Biochemist: How does a binder grip a largely helical surface where greasy side chains sit among polar and charged ones? The target is a DUF1652 domain-containing protein from Pseudomonas: MMTISFQEARQIIELSFVPLACECKEEEQGITVRLFHAQSGEPQLVVTAIAPERYASIRAISQLVLEIRQELSVAKLRKQMSYSL

The starting binder is a nanobody: QVQLQESGGGLVQPGSSLRLSCAASGFTFIFPAEHWVRQAPGKGPEWVSSILVILNIINYATSVKGRFSISRDNPSKTLYLQMNSLRPEDSAVYYCARSGGGSGSSGWGGYNYRGQGTQVTVSS

Modelled complex:
């Protein structure tokens, strides 16, 4: 197991949601992850205040990515339910 | 310098299978994503499948899910695409490509490197 630099973690995270585009920005107390459609730029999800330990290792990044994918699924479902109501 | 070379395309009938290979030499990124992208005449590039080996993440376009399988032989750095139950709409030039992060551009701008492509034609 190796310790991951921020730049390495950013590269991995930004590649983890293809075909969605992903932007990972460093902020004062961690990172913000933005997911959007590559062609239109339409925002799909923003996750803020992600603490550094959440992306300090490959294992942590893998778990973070899974949690963000869960959030995407919930967001899509809520949008579909809103449309139906 | 990264060089990517696709092979394994051909002319086949609907329902057939083909296996595409992508040979790679050189290194550009520690943790690249590797992709298959196809382009039919007069159309823009269409993402087909990706693998991010470091996290064991594999994704497919909905149009090919269940029929196509991406894989990688890590020692040889060869990327594969197994295409089963081929349909006429799968006809295209197939490219392997690599990305190193931060790419959200439409078209080809999201892929840092690609090969010259291999033609797949599915015709009855």
């Amino acid at each position: 197991m190796m310790t991951i630099s921020f730049q390495e973690a950013r590269q991995i995270i930004e590649l983890s949601f293809v075909p969605l585009a992903c932007e990972c920005k460093e902020e004062e107390q961690g990172i913000t992850v933005r997911l959007f459609h590559a062609q239109s730029g339409e925002p799909q999800l923003v996750v803020t205040a992600i603490a550094p330990e959440r992306y300090a290792s490959i294992r942590a990044i893998s778990q973070l990515v899974l949690e963000i994918r869960q959030e995407l699924s919930v967001a899509k479902l809520r949008k579909q339910m809103s449309y139906s109501l | 310098q990264v060089q990517l070379q696709e092979s394994g395309g051909g002319l086949v009938q609907p329902g057939s299978s083909l296996r595409l290979s992508c040979a790679a030499s050189g290194f550009t990124f520690i943790f690249p994503a590797e992709h298959w992208v196809r382009q039919a005449p007069g159309k823009g590039p269409e993402w087909v499948s990706s693998i991010l080996v470091i996290l064991n993440i594999i994704n497919y376009a909905t149009s090919v899910k269940g029929r196509f399988s991406i894989s990688r032989d890590n020692p040889s750095k060869t990327l594969y695409l197994q295409m089963n139950s081929l349909r006429p709409e799968d006809s295209a030039v197939y490219y392997c490509a690599r990305s190193g992060g931060g790419s959200g551009s439409s078209g080809w701008g999201g892929y840092n490197y690609r090969g010259q492509g291999t033609q797949v034609t599915v015709s009855s």

Structural biologist: It has to cover nonpolar surface while accommodating any polar groups it takes out of water. All structures and binding effects here are predictions, not laboratory measurements. Numbering runs sequentially along each chain, and the template is the best design so far.

Biochemist: Could F31Y, in the binder's CDR1, weaken the interaction?

Structural biologist: Yes, it is predicted to weaken it greatly. F31 rests against target E8 and I12. Tyrosine adds only a hydroxyl, yet the mutant has no reliable placement, so contacts cannot explain the drop.

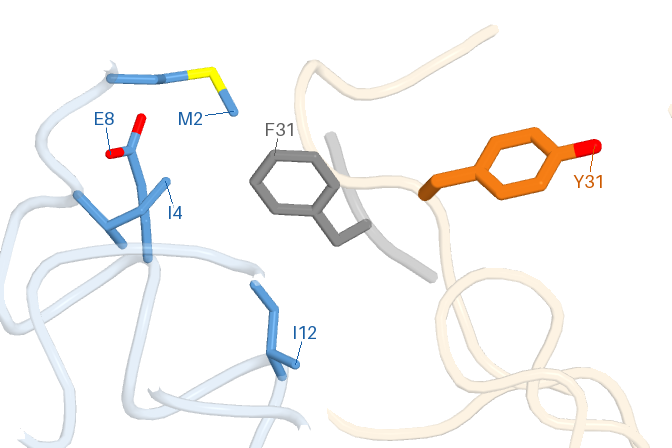
F31Y near target E8 and I12, with the old side chain gray, the new one orange and target residues blue. Only one of the repeated predictions is pictured each time, with dashes for its possible hydrogen bonds; some don't hold up in repeat predictions, and the text doesn't count them.

Biochemist: Does S105R, in CDR3, make the association less stable?

Structural biologist: No, predicted stability improves, and this becomes the template. Serine and arginine both merely graze target A38, leaving the gain unexplained.

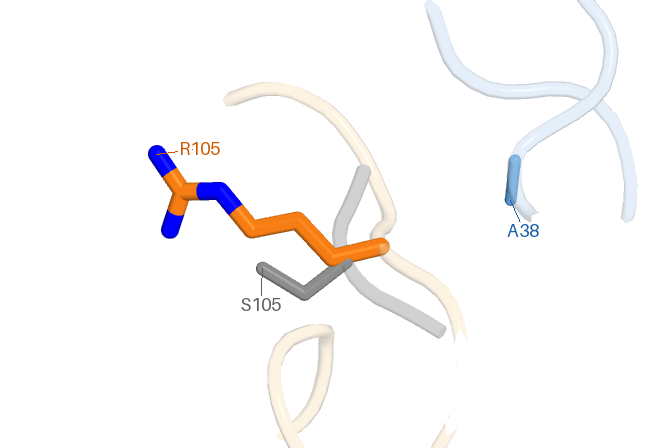
S105R beside target A38.

Biochemist: True or false: the CDR1 mutant P32A binds about as well as the template.

Structural biologist: False; it is predicted to bind far worse. Either residue only brushes target L15. Binder G102 loses its backbone hydrogen bond to target E14, though that need not be the cause.

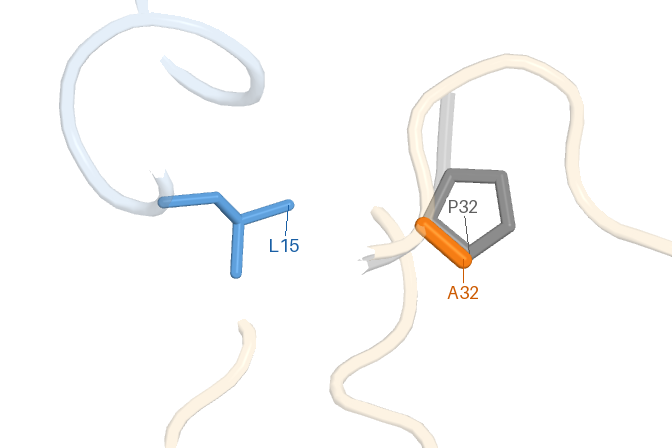
P32A beside target L15.

Biochemist: Could F31L+I54V+G100N+S106L weaken the interaction?

Structural biologist: Yes, severely, and the predicted arrangement becomes uncertain. In the template, F31 and CDR2's I54 share target I12, I54 also meets target I58, and S106 pairs backbone to backbone with target A38. Smaller side chains may cover that nonpolar patch poorly, but no swap is isolated.

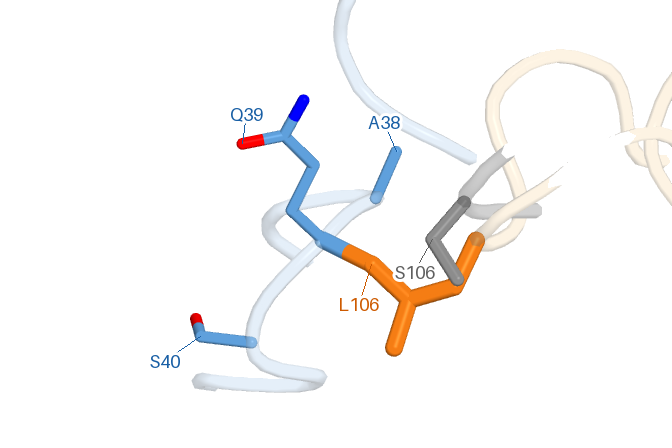
S106L near target A38, Q39 and S40.

Biochemist: Does F31I+G100S+G102P destabilize the association?

Structural biologist: Yes, the modelled association is far weaker, with no dependable geometry. The aromatic ring against target E8 and I12 goes, and proline constrains the backbone where G102 bonds to target E14. Either could contribute.

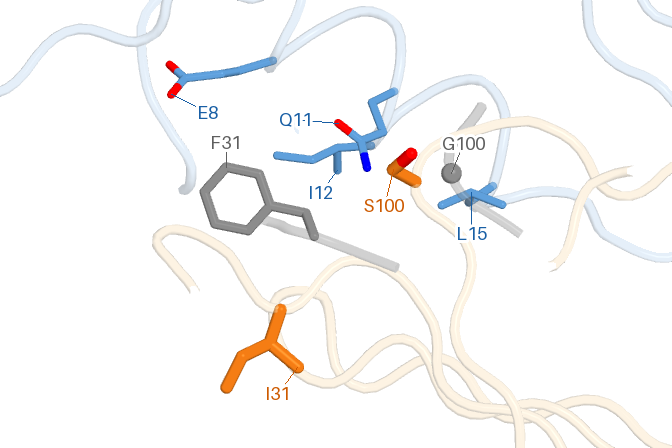
F31I+G100S near target E8, Q11, I12 and L15.

Biochemist: F31Y+L52G+R105S binds about like the template. True or false?

Structural biologist: False; expect far worse binding, with no clear docking position. Glycine strips away the CDR2 side chain lying against target L15 and S16, while R105S reverses the earlier gain. Their shares cannot be separated from that of F31Y.

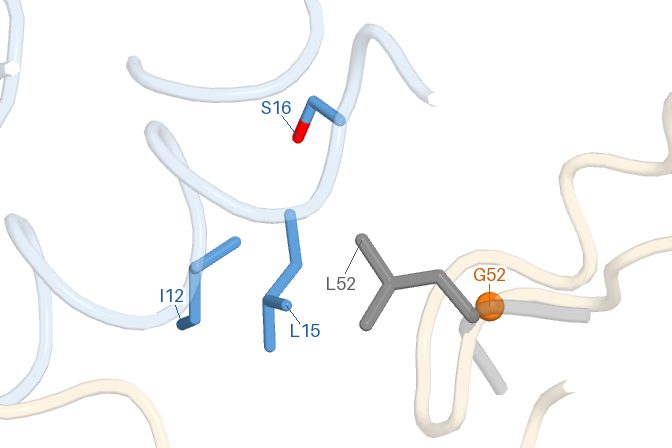
L52G laid onto the template's pose, near target I12, L15 and S16.

Biochemist: Could P32S+I54L+G100D loosen the interaction?

Structural biologist: Yes, greatly, in the prediction. L54 still meets target I12 and I58, and the other two positions remain marginal. Binder L55 loses contact with target S62, but that hardly explains so large a drop.

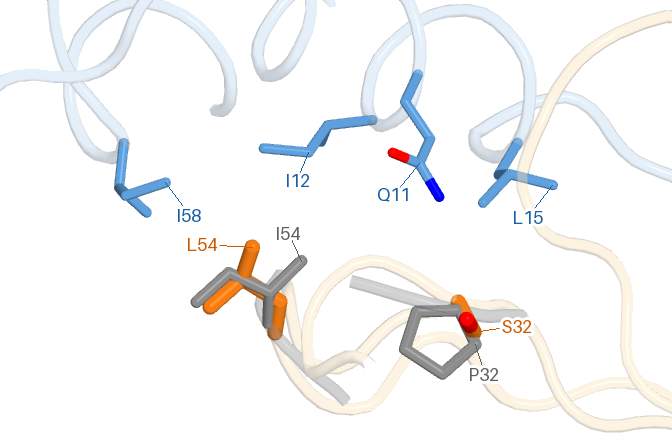
P32S+I54L near target Q11, I12, L15 and I58.

Biochemist: Does A33Y+N59R+S106R make the complex less stable?

Structural biologist: Yes, it is computed to be much less stable, and its arrangement is unresolved. Little A33 sits against target L15, where tyrosine may not fit, and R59 would bring positive charge near target R69. Both explanations are inferences.

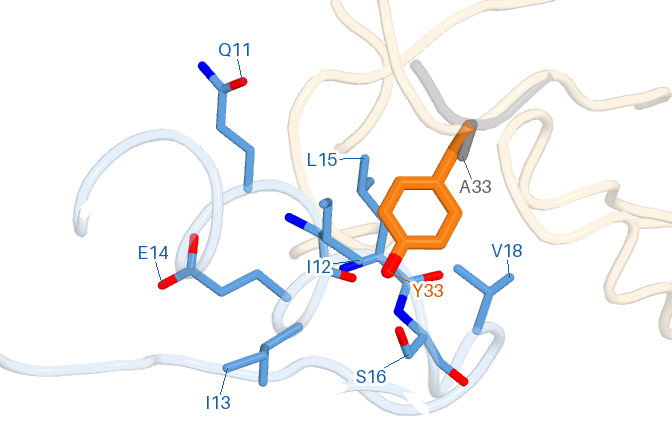
A33Y laid onto the template's pose, near target L15 and its neighbours.

Biochemist: True or false: P32A+N59W+S99T and the template bind about equally.

Structural biologist: False; the mutant is predicted to bind better, and all three swaps carry forward. In CDR2, N59 scarcely reaches target V18 and R69, whereas W59 lies against target S16 and R69 and hydrogen-bonds to the V18 backbone. Tryptophan's broad ring and NH donor plausibly suit that spot, though this mutant doesn't isolate it. A32 and T99 still only skim target L15. Elsewhere, F31 gains target Q11, while binder L55, I57 and G102 lose target S62, S16 and E14, respectively.

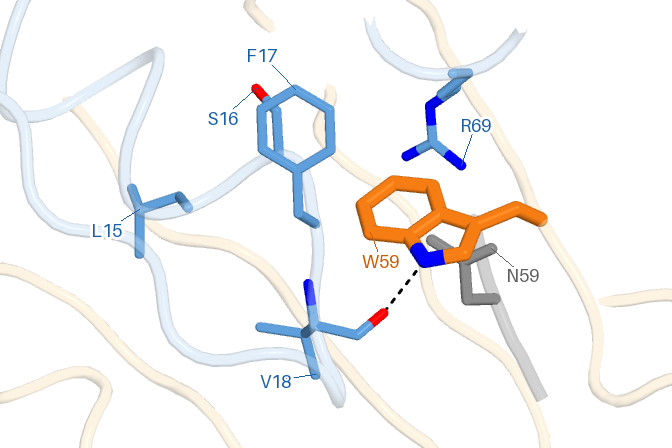
N59W near target S16, F17, V18 and R69.

Biochemist: Could F31Y+L52N+W59N weaken the interaction?

Structural biologist: Yes, predicted binding falls sharply, with no trustworthy placement. The mutant gives up both the tryptophan against target S16 and R69 and the leucine against target L15 and S16, perhaps too much packing to lose together.

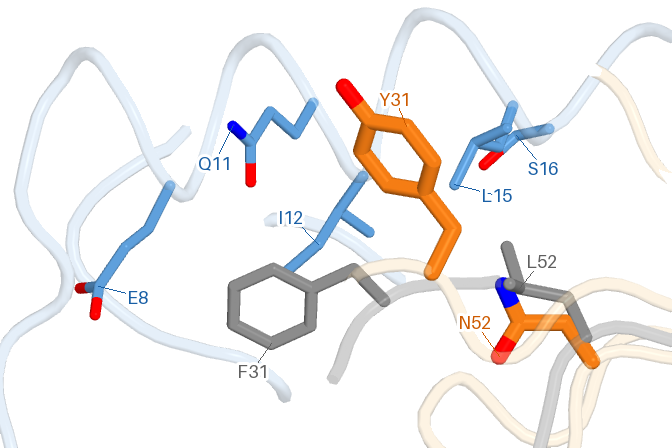
F31Y+L52N laid onto the template's pose, near target E8, I12, L15 and S16.

Biochemist: Does F29S+F31Y+L52N+G100D make the association less stable?

Structural biologist: No, modelled stability rises, and this becomes the template. Y31 keeps the ring's contacts with target E8, Q11 and I12 and adds a hydrogen bond to E8. N52 trades leucine's packing for hydrogen bonds to target S16 and the I12 backbone. Binder L55 and I57 gain target S62, and I57 also gains target V65. Positions 29 and 100 make little or no contact before or after. F31Y and L52N also appear in the previous mutant, so their value seems to depend on context, possibly on keeping W59, although F29S and G100D differ too.

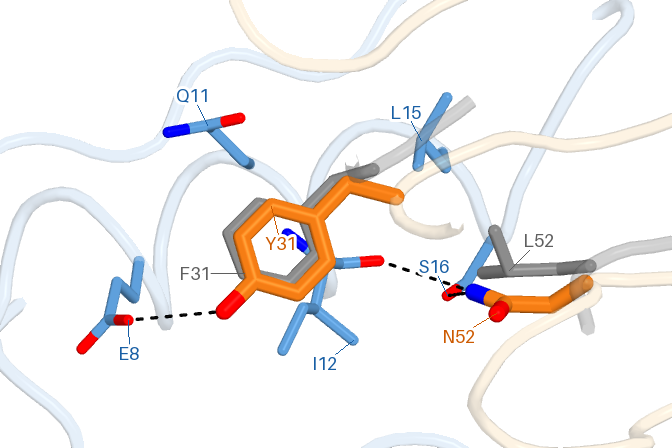
F31Y+L52N near target E8, Q11, I12 and S16.

Biochemist: W59T leaves binding about equal. True or false?

Structural biologist: False; predicted binding is far worse. Threonine keeps the hydrogen bond to the target's V18 backbone but loses the ring's packing against target S16, F17, V18 and R69. Apparently that bond alone is insufficient.

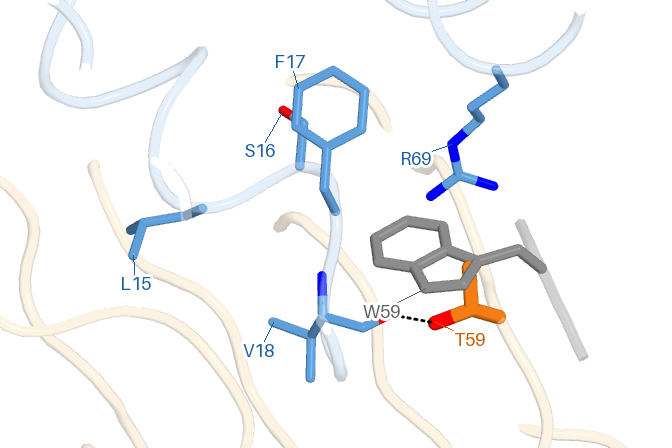
W59T near target S16, F17, V18 and R69.

Biochemist: Could T99L+G104S+W108F+N112D, all in CDR3, weaken the interaction?

Structural biologist: Yes, it is expected to weaken drastically, and no convincing complex emerges. Of these, only T99 has a steady contact in the template, with target L15. Leucine might crowd it, or the other swaps might reshape the loop.

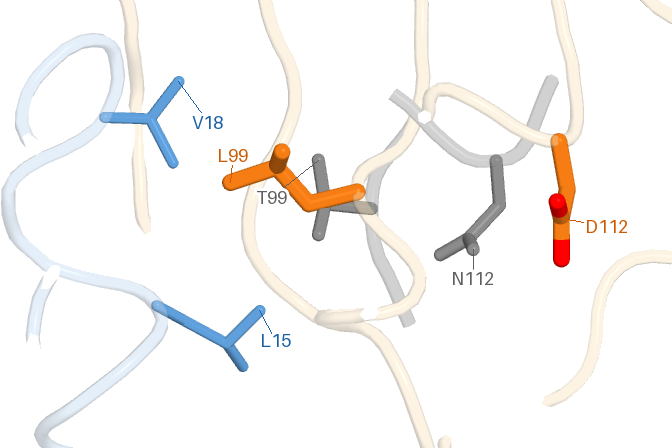
T99L+N112D laid onto the template's pose, near target L15 and V18.

Biochemist: Does G101F destabilize the association?

Structural biologist: Yes, computed stability falls. This CDR3 glycine grazes target Q11 and L15, while phenylalanine settles against Q11. The added contact may not repay the loss of glycine's flexibility.

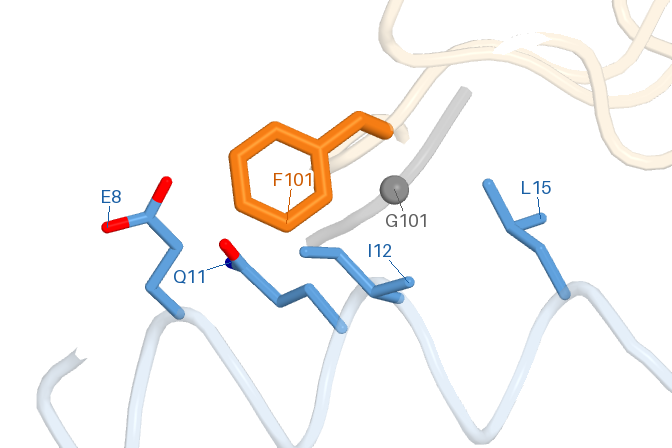
G101F near target Q11 and L15.

Biochemist: True or false: A32M+S50M+N52W+W59M binds about like the template.

Structural biologist: False; it is predicted to bind far worse, without a settled position. Binder A32 and S50 have only glancing contacts, but N52 and W59 both hydrogen-bond to the target backbone. Tryptophan may be too bulky at 52, and methionine lacks the ring and donor at 59.

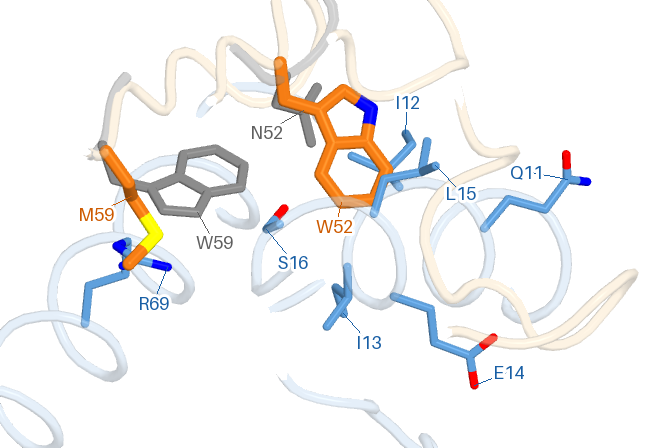
N52W+W59M laid onto the template's pose, near target I12, S16 and R69.

Biochemist: Could N52G weaken the interaction?

Structural biologist: Yes, by a wide margin in the prediction. The hydrogen bonds to target I12 and S16 vanish and the binder shifts. L55 loses target I61 and V65, and W59 loses its bond to target V18, suggesting that N52 helps align CDR2.

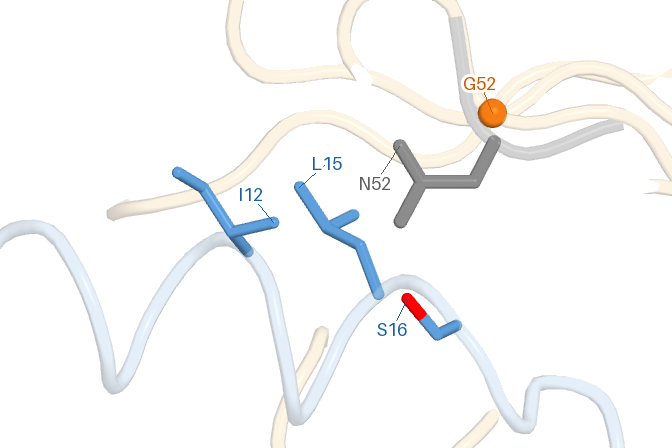
N52G near target I12, L15 and S16.

Biochemist: Does A32F make the association less stable?

Structural biologist: No, predicted stability is about the same, and the template keeps alanine. Both residues only brush target L15, so the ring seems to add little.

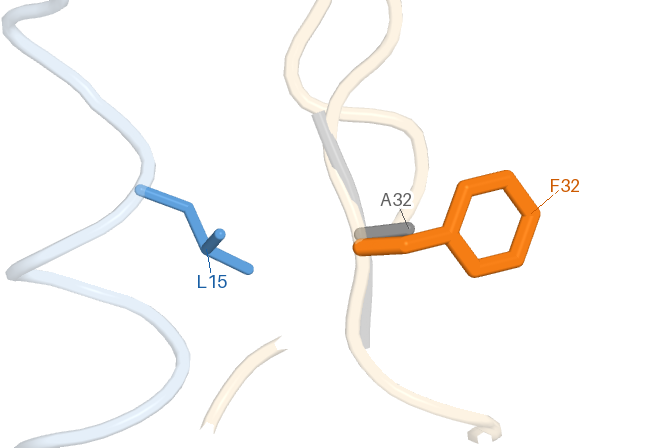
A32F beside target L15.

Biochemist: W59N and the template bind about equally. True or false?

Structural biologist: False; modelled binding is far worse. Asparagine hydrogen-bonds to target R69 but gives up the broad packing and the bond to the target's V18 backbone, while L55 loses target V65. As with threonine, a small polar group seems unable to replace the ring.

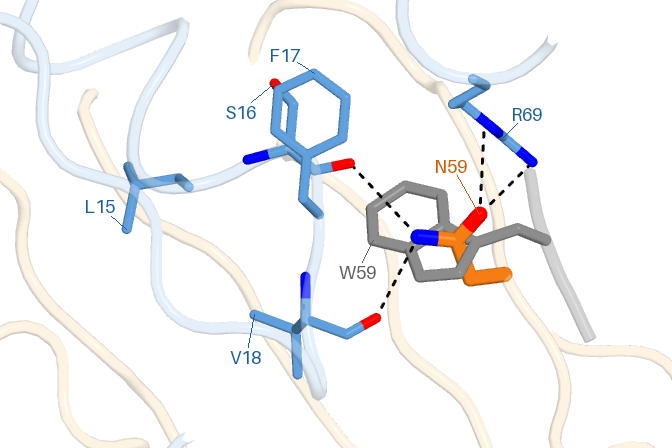
W59N near target S16, F17, V18 and R69.

Biochemist: Which design comes out best overall?

Structural biologist: The one carrying F29S+F31Y+P32A+L52N+N59W+S99T+G100D+S105R. It is predicted to bind far better than the start, with a confidently modelled interface: QVQLQESGGGLVQPGSSLRLSCAASGFTSIYAAEHWVRQAPGKGPEWVSSINVILNIIWYATSVKGRFSISRDNPSKTLYLQMNSLRPEDSAVYYCARTDGGSGRSGWGGYNYRGQGTQVTVSS

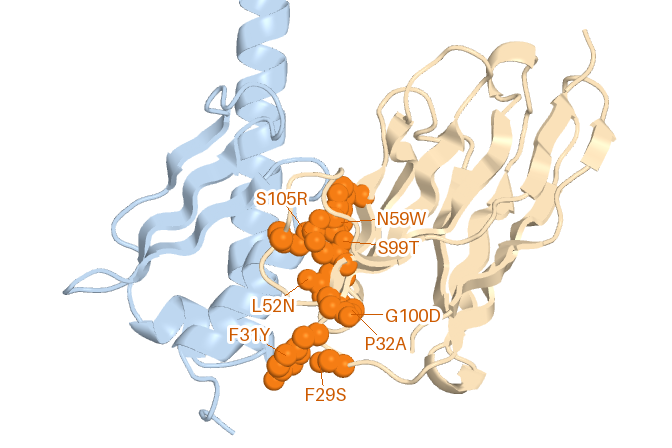
The final complex, with the target pale blue, the binder pale orange and side chains that differ from the start as orange spheres.

Biochemist: So what does this target want from a binder?

Structural biologist: The predictions favor nonpolar coverage combined with well-placed hydrogen bonds. Single swaps give the clearest support to tryptophan at 59, spanning target S16, F17, V18 and R69, and to a compact amide at 52, bonding to target S16 and the I12 backbone. An aromatic at 31 covers target E8, Q11 and I12, though tyrosine is favored only alongside other swaps.

Around these, the binder's aliphatic I54, L55 and I57 together cover target I12, I61, S62, V65 and L66. Small A33 and T99 meet target L15, H35 and Y111 meet target V18, and framework W47 meets target P19.

The predictions argue against small polar residues at 59, glycine at 52 and phenylalanine at 101. Extra bulk at 33, 52 or 99 also looks risky, though that evidence comes only from combined swaps.